The target is a SpoIIAA-like protein from Thermoflexibacter ruber.

Target sequence: MPIDFYLAEKIVLLPYMELLFENVAKTASIFFYPEADMGRLKLAGKIDTDDFKTAYDKLLEYAVEKKLHKGILDLTDLQYSPPLARAWLATNFAKRALKFLDKSPIIGIVKSQNAFQRLAASAVISSLGMLGSKIKIEFFETLAEAENWLKNQ

Starting minibinder: MKKKKKQEKLMKEMLKIMEKLFKRLLGVDDDEEIRKDLKKLKKSKDPLDFFLVFLKYADRIEEAAGDNIEEYKEDFDKLEKLFEKAGKNN

Here is the predicted structure of the unmutated complex.
Amino acid sequence: MPIDFYLAEKIVLLPYMELLFENVAKTASIFFYPEADMGRLKLAGKIDTDDFKTAYDKLLEYAVEKKLHKGILDLTDLQYSPPLARAWLATNFAKRALKFLDKSPIIGIVKSQNAFQRLAASAVISSLGMLGSKIKIEFFETLAEAENWLKNQ
Amino acid sequence: MKKKKKQEKLMKEMLKIMEKLFKRLLGVDDDEEIRKDLKKLKKSKDPLDFFLVFLKYADRIEEAAGDNIEEYKEDFDKLEKLFEKAGKNN
Repeated sequence: MPIDFYLAEKIVLLPYMELLFENVAKTASIFFYPEADMGRLKLAGKIDTDDFKTAYDKLLEYAVEKKLHKGILDLTDLQYSPPLARAWLATNFAKRALKFLDKSPIIGIVKSQNAFQRLAASAVISSLGMLGSKIKIEFFETLAEAENWLKNQ
Repeated sequence: MKKKKKQEKLMKEMLKIMEKLFKRLLGVDDDEEIRKDLKKLKKSKDPLDFFLVFLKYADRIEEAAGDNIEEYKEDFDKLEKLFEKAGKNN
């Protein structure tokens, strides 16, 4: 009996979301959570620079169109991202996001299972904070934790 | 103020790990640019220099570690925590 109630509650609590974009290599996907009014960018595998830039540009386009200020950067399955792409993210993309979004972004980051990718992400994010970014950022071990945190923001 | 002394301690710990990684994986003795960048970090009062120098060499570190990347997991985990702390103090 208790396990049956737990499983039923867990199934009902799964968030509804829509796939908006997935690149051909399946290294980047963008989801929209209409009930929570938030987006999620998932990076996976070994993403190249052009696919990385395209995915983030698509994310910004959807965020502007849907007036989103809450998002998840899901790095759970990310194994590699190029240094030039990371540098572009911290400079070009960050400037455009702050210019074109109506509200300062609130971002939950789901850590990669890859230790080096976690370290690389921390360097990018810490650089953004020191360059005067007003982005509210928190790190999480799991997607569910990030989803729950953002719903309460 | 104690905030400045705490930041200096974090930067010394970051430098220790970055020097280890650079010496083991990048060939510091054979590359003047790497030596210049490490010298910059030894004199730095700004944690941003550490993040940017790491990002500059990150791809080379990952490639050089290759199949042995798990041997450096503890160093990566420690440096990640230090970067997070240094970034949040600003």

Every structure and binding effect described here was computed rather than measured, and however plausible, remains a prediction.

## Trial 1

Lys73→Phe and Glu80→Val together were computed to be highly unfavorable relative to the starting binder, which served as the template (the best design so far, on which each trial was built). Both positions lay in the binder's fourth helix. Lys73 had sat near the like-charged target Arg118, while Glu80 had formed salt bridges with target Lys111 and Arg118 and packed against Arg118 and Leu119. The variant could not be placed on the target with confidence, so its contacts were unknown and neither change could be singled out.

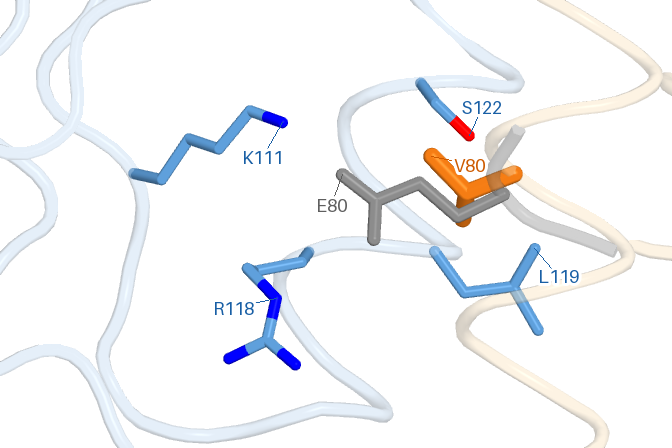
Glu80→Val, laid onto the template's pose near target Lys111, Arg118, Leu119 and Ser122, with the old side chain in gray, the new one in orange and target residues in blue. Throughout, dashed lines are the polar contacts of just the one model drawn; some don't hold up in repeat predictions, and the text doesn't count them.

## Trial 2

Lys73→His alone left the modelled interaction about as strong as before. Histidine, usually uncharged, removed the positive charge near target Arg118 and rested against target Ala115. The apparent repulsion had probably cost little, and the template kept its lysine.

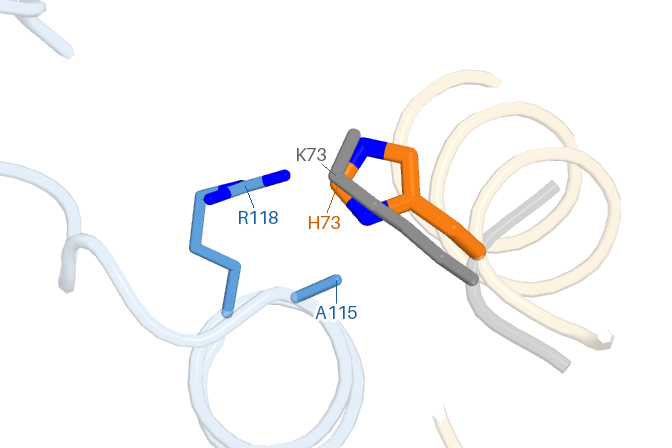
Lys73→His beside target Ala115 and Arg118.

## Trial 3

The pair Phe54→Asn and Glu62→Asn, in the third helix, was expected to hurt binding severely. Phe54 had covered target Phe116, Leu119 and Ala120, and Glu62 had lain against target Tyr80 and Phe116 while hydrogen bonding to Gln117. No reliable bound arrangement emerged. A short polar side chain is a poor substitute for a ring on a hydrophobic patch, and it also has less reach than glutamate, so either change could have been responsible.

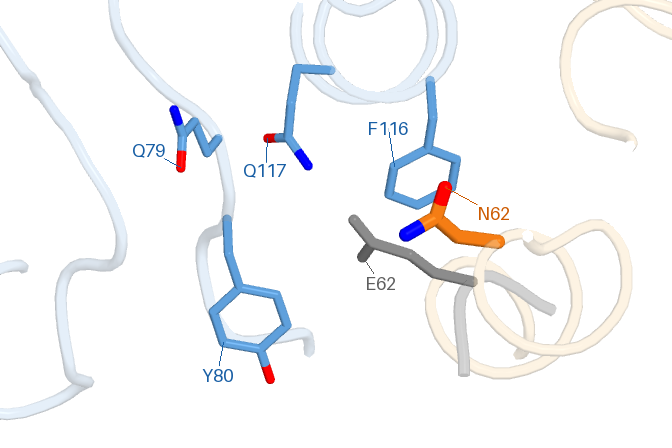
Glu62→Asn with target Gln79, Tyr80, Phe116 and Gln117.

## Trial 4

With Phe54→Ile and Glu80→Gln, the modelled interaction got much weaker. Ile54 kept hold of target Leu119 but no longer reached Phe116 or Ala120. Gln80 still packed against target Arg118 and Leu119, and added packing and a backbone hydrogen bond with Ser122, but it could form no salt bridges. Binder Phe76 also came away from target Leu119, and binder Glu84 lost its salt bridge to target Lys111. Reduced hydrophobic cover and lost charge pairing may both have contributed.

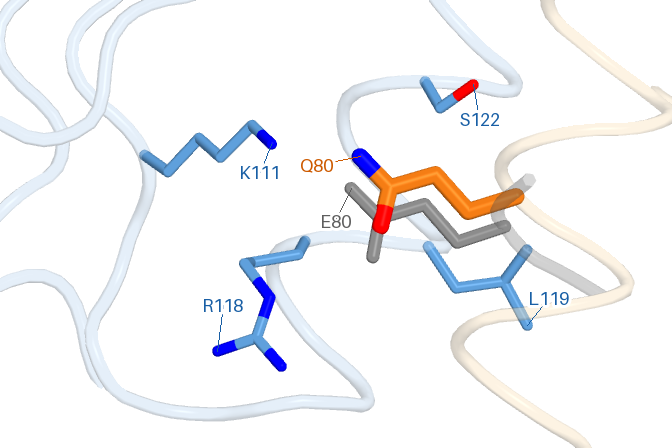
Glu80→Gln among target Lys111, Arg118, Leu119 and Ser122.

## Trial 5

On its own, Glu80→Lys was computed to be strongly unfavorable. The lysine preserved the packing against target Arg118 and Leu119, but both the salt bridges at this position and the one from binder Glu84 to target Lys111 disappeared. Placing a positive charge beside Lys111 and Arg118 was the likely problem. A charge reversal replaces attraction with repulsion, so it cannot show whether the original acid was itself necessary.

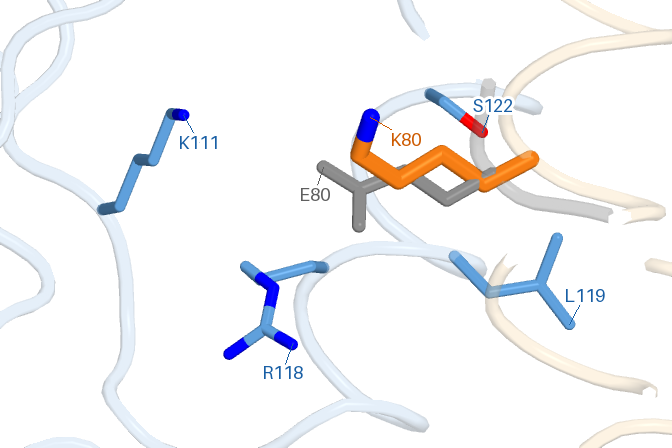
Glu80→Lys facing target Lys111, Arg118, Leu119 and Ser122.

## Trial 6

Combining Phe51→Gln with Glu80→Gln was expected to hurt binding. Phe51, in the third helix, had lain against target Ser126 and Met130, whereas the polar Gln51 met only Ala123. Gln80 again gave up the salt bridges and picked up Ser122. The setback was smaller than in trial 4, which shared Glu80→Gln, suggesting that this change at position 51 was easier to tolerate than isoleucine at 54.

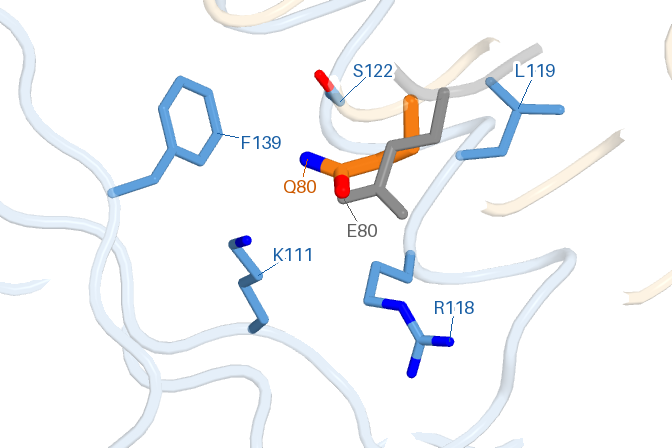
Glu80→Gln with target Lys111, Arg118, Leu119, Ser122 and Phe139.

## Trial 7

Leu55→Tyr and Asp59→Tyr, both in the third helix, made the modelled interaction weaker. Tyr55 retained the leucine's contacts with target Ala123 and Val124 and added hydrogen bonds to Ser127 and the Ala123 backbone. Asp59 had hydrogen bonded to target Tyr80 and packed against it and Pro83, but Tyr59 only grazed Pro83. Elsewhere, binder Phe83 gained target Ser122 and binder Leu48 lost target Met130. The bulky rings may have disturbed the seating of the helix more than the new hydrogen bonds could repay.

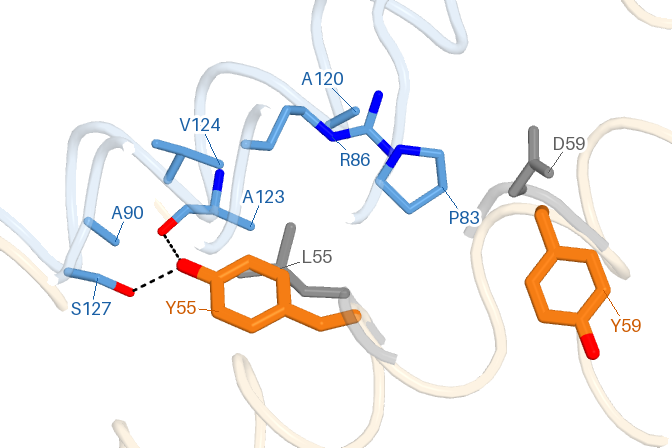
Leu55→Tyr and Asp59→Tyr near target Pro83, Arg86, Ala90, Ala120, Ala123, Val124 and Ser127.

## Trial 8

Asp46→Tyr with Asp59→Asn was computed to be roughly neutral, and the template stayed the same. Asp46, in a loop, had only brushed target Met130, and the tyrosine found no lasting partner. Asn59 stayed against target Pro83 but let go of Tyr80, which suggested that the hydrogen bond to Tyr80 was dispensable.

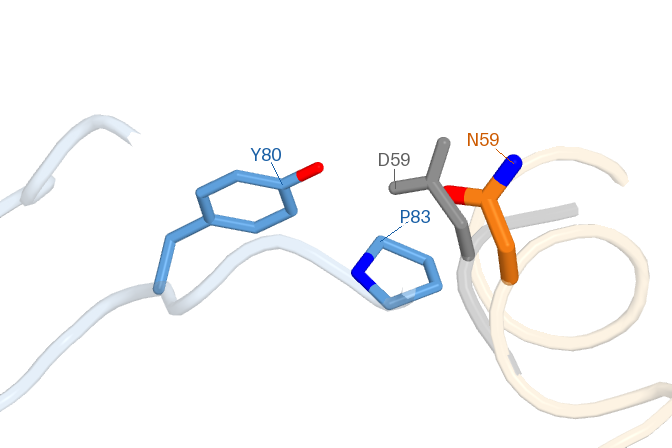
Asp59→Asn next to target Tyr80 and Pro83.

## Trial 9

Leu55→Ala together with Gly87→Met was expected to help binding, and this variant became the template. Gly87, late in the fourth helix, had scarcely reached target Ser126. Methionine stretched across Ser126 and Gly129 to Phe139, on a target strand. Ala55, meanwhile, gave up the leucine's packing on target Ala123 and Val124.

There were other apparent costs. Binder Ala58 left target Phe116, binder Glu80 lost its salt bridge to target Arg118, binder Phe83 lost a backbone hydrogen bond to target Ser126, and binder Glu84 came close to the like-charged target Glu138. The methionine's new hydrophobic contact was a plausible source of the gain, as was the removal of a helix-destabilizing glycine, but neither change was tested alone.

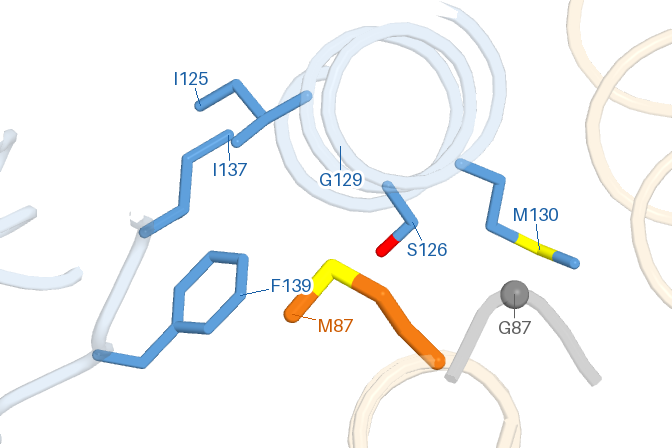
Gly87→Met with target Ile125, Ser126, Gly129, Met130, Ile137 and Phe139.

## Trial 10

A large unfavorable effect was computed for Glu19→Lys plus Glu84→Asp. Glu19, in the first helix, had made no sustained contact with the target. Glu84 had paired with target Lys111 and packed against Phe139, close to Glu138. Aspartate keeps the charge but is shorter and less suited to a helix, while the distant lysine could have affected the binder's own fold. With no dependable model of the complex, the cause remained open.

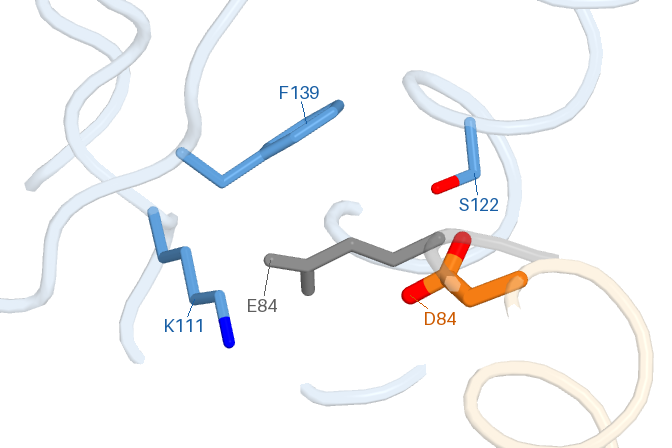
Glu84→Asp near target Lys111, Ser122 and Phe139.

## Trial 11

The modelled interaction became far weaker with Leu48→Lys and Phe83→Ile. Leu48, early in the third helix, had packed against target Ser127, Met130 and Leu131, and Phe83, in the fourth, against target Leu119 and Ala123. Neither replacement held a stable contact, and the binder shifted. Its Pro47 left target Met130, its Phe51 moved from target Ser127 and Met130 to Leu119 and Ser122, and its Leu52 met target Ser126. A charge on a nonpolar patch and a shorter side chain at 83 had probably loosened the hydrophobic anchoring.

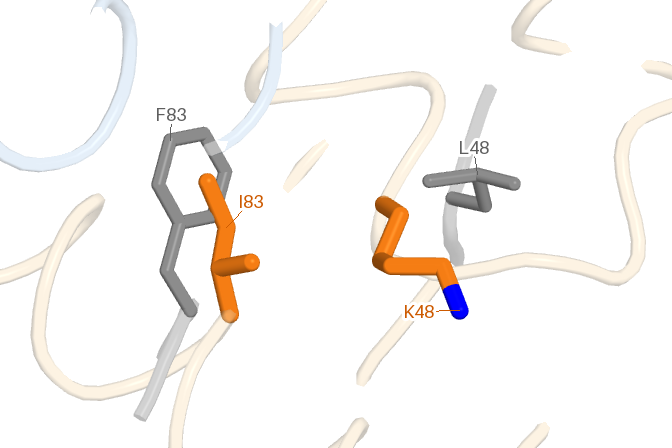
Phe83→Ile and Leu48→Lys, with the old binder laid onto the new pose and no target residue near enough to draw.

## Trial 12

With Phe51→Ile and Glu80→Ala, the modelled interaction got stronger, and both changes were carried forward. Ile51 met the same target residues as the template's phenylalanine: Ala123, Ser126, Ser127 and Met130. Ala80 gave up the salt bridge to target Lys111 and the packing on Arg118, but kept Leu119 and made a backbone hydrogen bond to Ser122.

Binder Phe54 gained target Ala123, and binder Lys73 gained target Ala115, although binder Met87 lost target Phe139. Binder Glu84 moved away from target Lys111 and Glu138 to hydrogen bond with Ser122. Smaller side chains may have let the helices settle closer. Whichever change mattered more, an acid at 80 was evidently not essential in this setting.

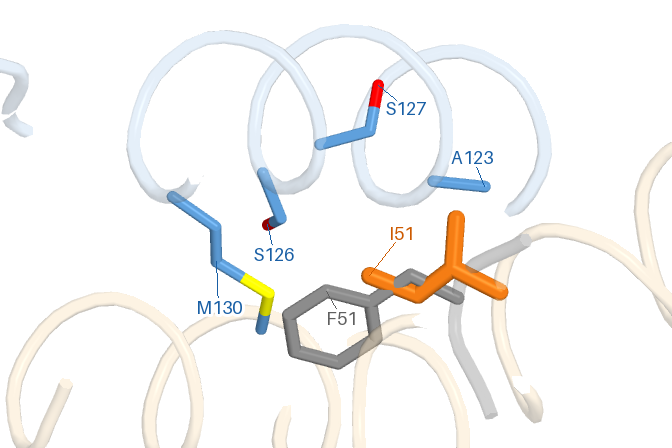
Phe51→Ile against target Ala123, Ser126, Ser127 and Met130.

## Trial 13

The single change Asp77→Phe was expected to hurt binding greatly. Asp77, in the fourth helix, had formed a salt bridge with target Arg118, and the ring instead packed against Ala115 and Arg118. Binder Glu84 regained target Lys111, but at the far end of the interface binder Pro47 and Ile51 both lost target Met130, and Ile51 also lost Ser127. The charge pair seemed to position the binder in a way that added bulk could not.

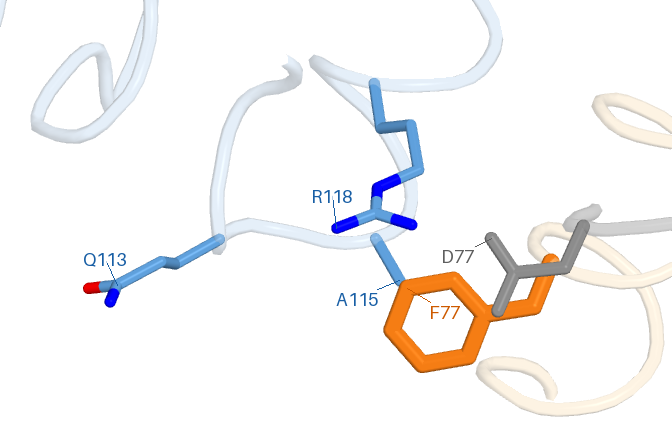
Asp77→Phe beside target Gln113, Ala115 and Arg118.

## Trial 14

Lys81→Asp, also in the fourth helix, was computed to be favorable and entered the template. The lysine had no persistent target contact in the preceding template, and the aspartate only just reached target Arg118. Around that arginine, however, binder Glu84 formed a salt bridge, binder Ala80 gained packing, and binder Lys73 no longer held its charge close by. Binder Ile51 lost target Ser127. The benefit was probably electrostatic, with a more negative helix face accommodating Arg118 better.

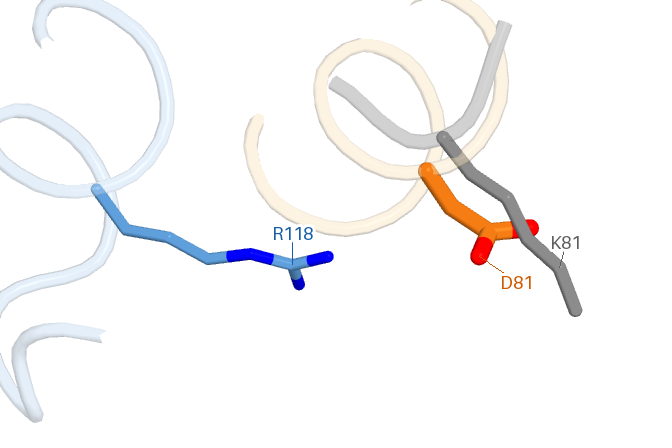
Lys81→Asp near target Arg118.

## Trial 15

Leu48→Lys paired with Glu62→Ile left the modelled interaction much weaker. Lys48 abandoned target Ser127, Met130 and Leu131 and only skimmed Ser126. Ile62 kept target Phe116 but lost Tyr80 and the hydrogen bond to Gln117. The binder slid again: its Pro47, Phe54 and Ile61 left target Met130, Ala123 and Phe116, respectively, while its Ile51 met target Ser122 and its Leu52 met target Ser126 and Met130. The resemblance to trial 11 pointed toward Lys48, although that change was never isolated.

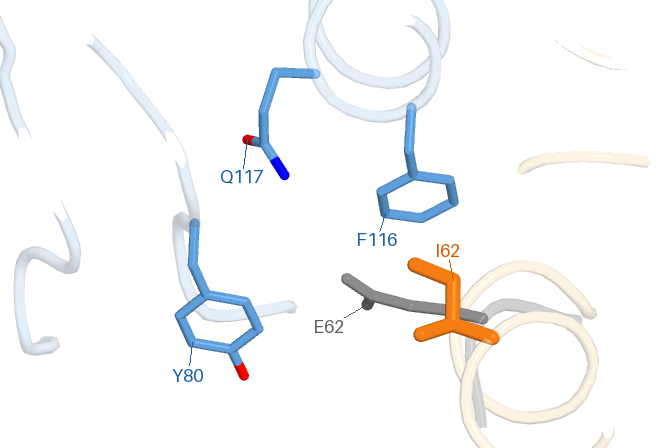
Glu62→Ile with target Tyr80, Phe116 and Gln117.

## The final design

The best design came from trial 14 and carried Phe51→Ile, Leu55→Ala, Glu80→Ala, Lys81→Asp and Gly87→Met. Its interface was modelled with confidence, and its predicted binding was far better than that of the starting binder.

Final sequence: MKKKKKQEKLMKEMLKIMEKLFKRLLGVDDDEEIRKDLKKLKKSKDPLDFILVFAKYADRIEEAAGDNIEEYKEDFDKLADLFEKAMKNN

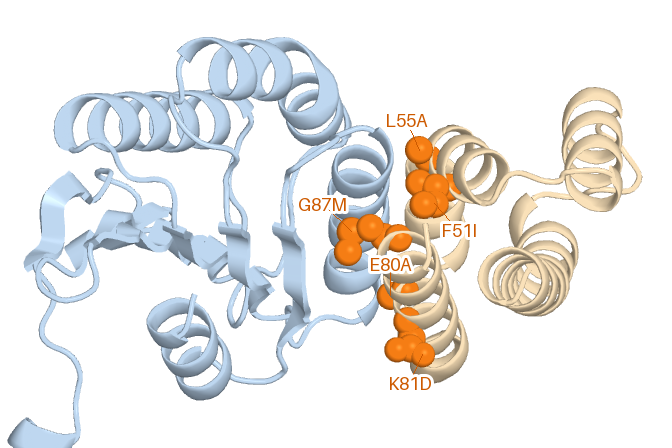
The final complex, with the target in pale blue, the binder in pale orange and the side chains that differ from the start as orange spheres.

## What the target wants

The predictions favored hydrophobic cover along the target helix running from Ala115 to Leu131. Binder Phe54, Phe76 and Phe83 gathered around target Leu119, with the first two also meeting Phe116. Binder Pro47 and Leu48 held target Met130, a nonpolar isoleucine suited position 51, and a long methionine at 87 extended the interface to target Ile137 and Phe139. Alanine sufficed at 55 and 80, in the combinations tried.

At the edges, the models favored acids at binder positions 77, 81 and 84, facing target Arg118. Binder Glu62 supplied a hydrogen bond to target Gln117, and binder Lys88 paired with target Glu138 in the final model.

The clearest things to avoid, each predicted to be harmful alone, were lysine at 80 and phenylalanine in place of Asp77. Paired changes also cautioned against lysine at 48, smaller residues at 54 or 83, tyrosines at 55 and 59, and replacing Glu62 or shortening Glu84. New local contacts were no guarantee of a predicted gain, particularly when the binder lost its hold on target Met130.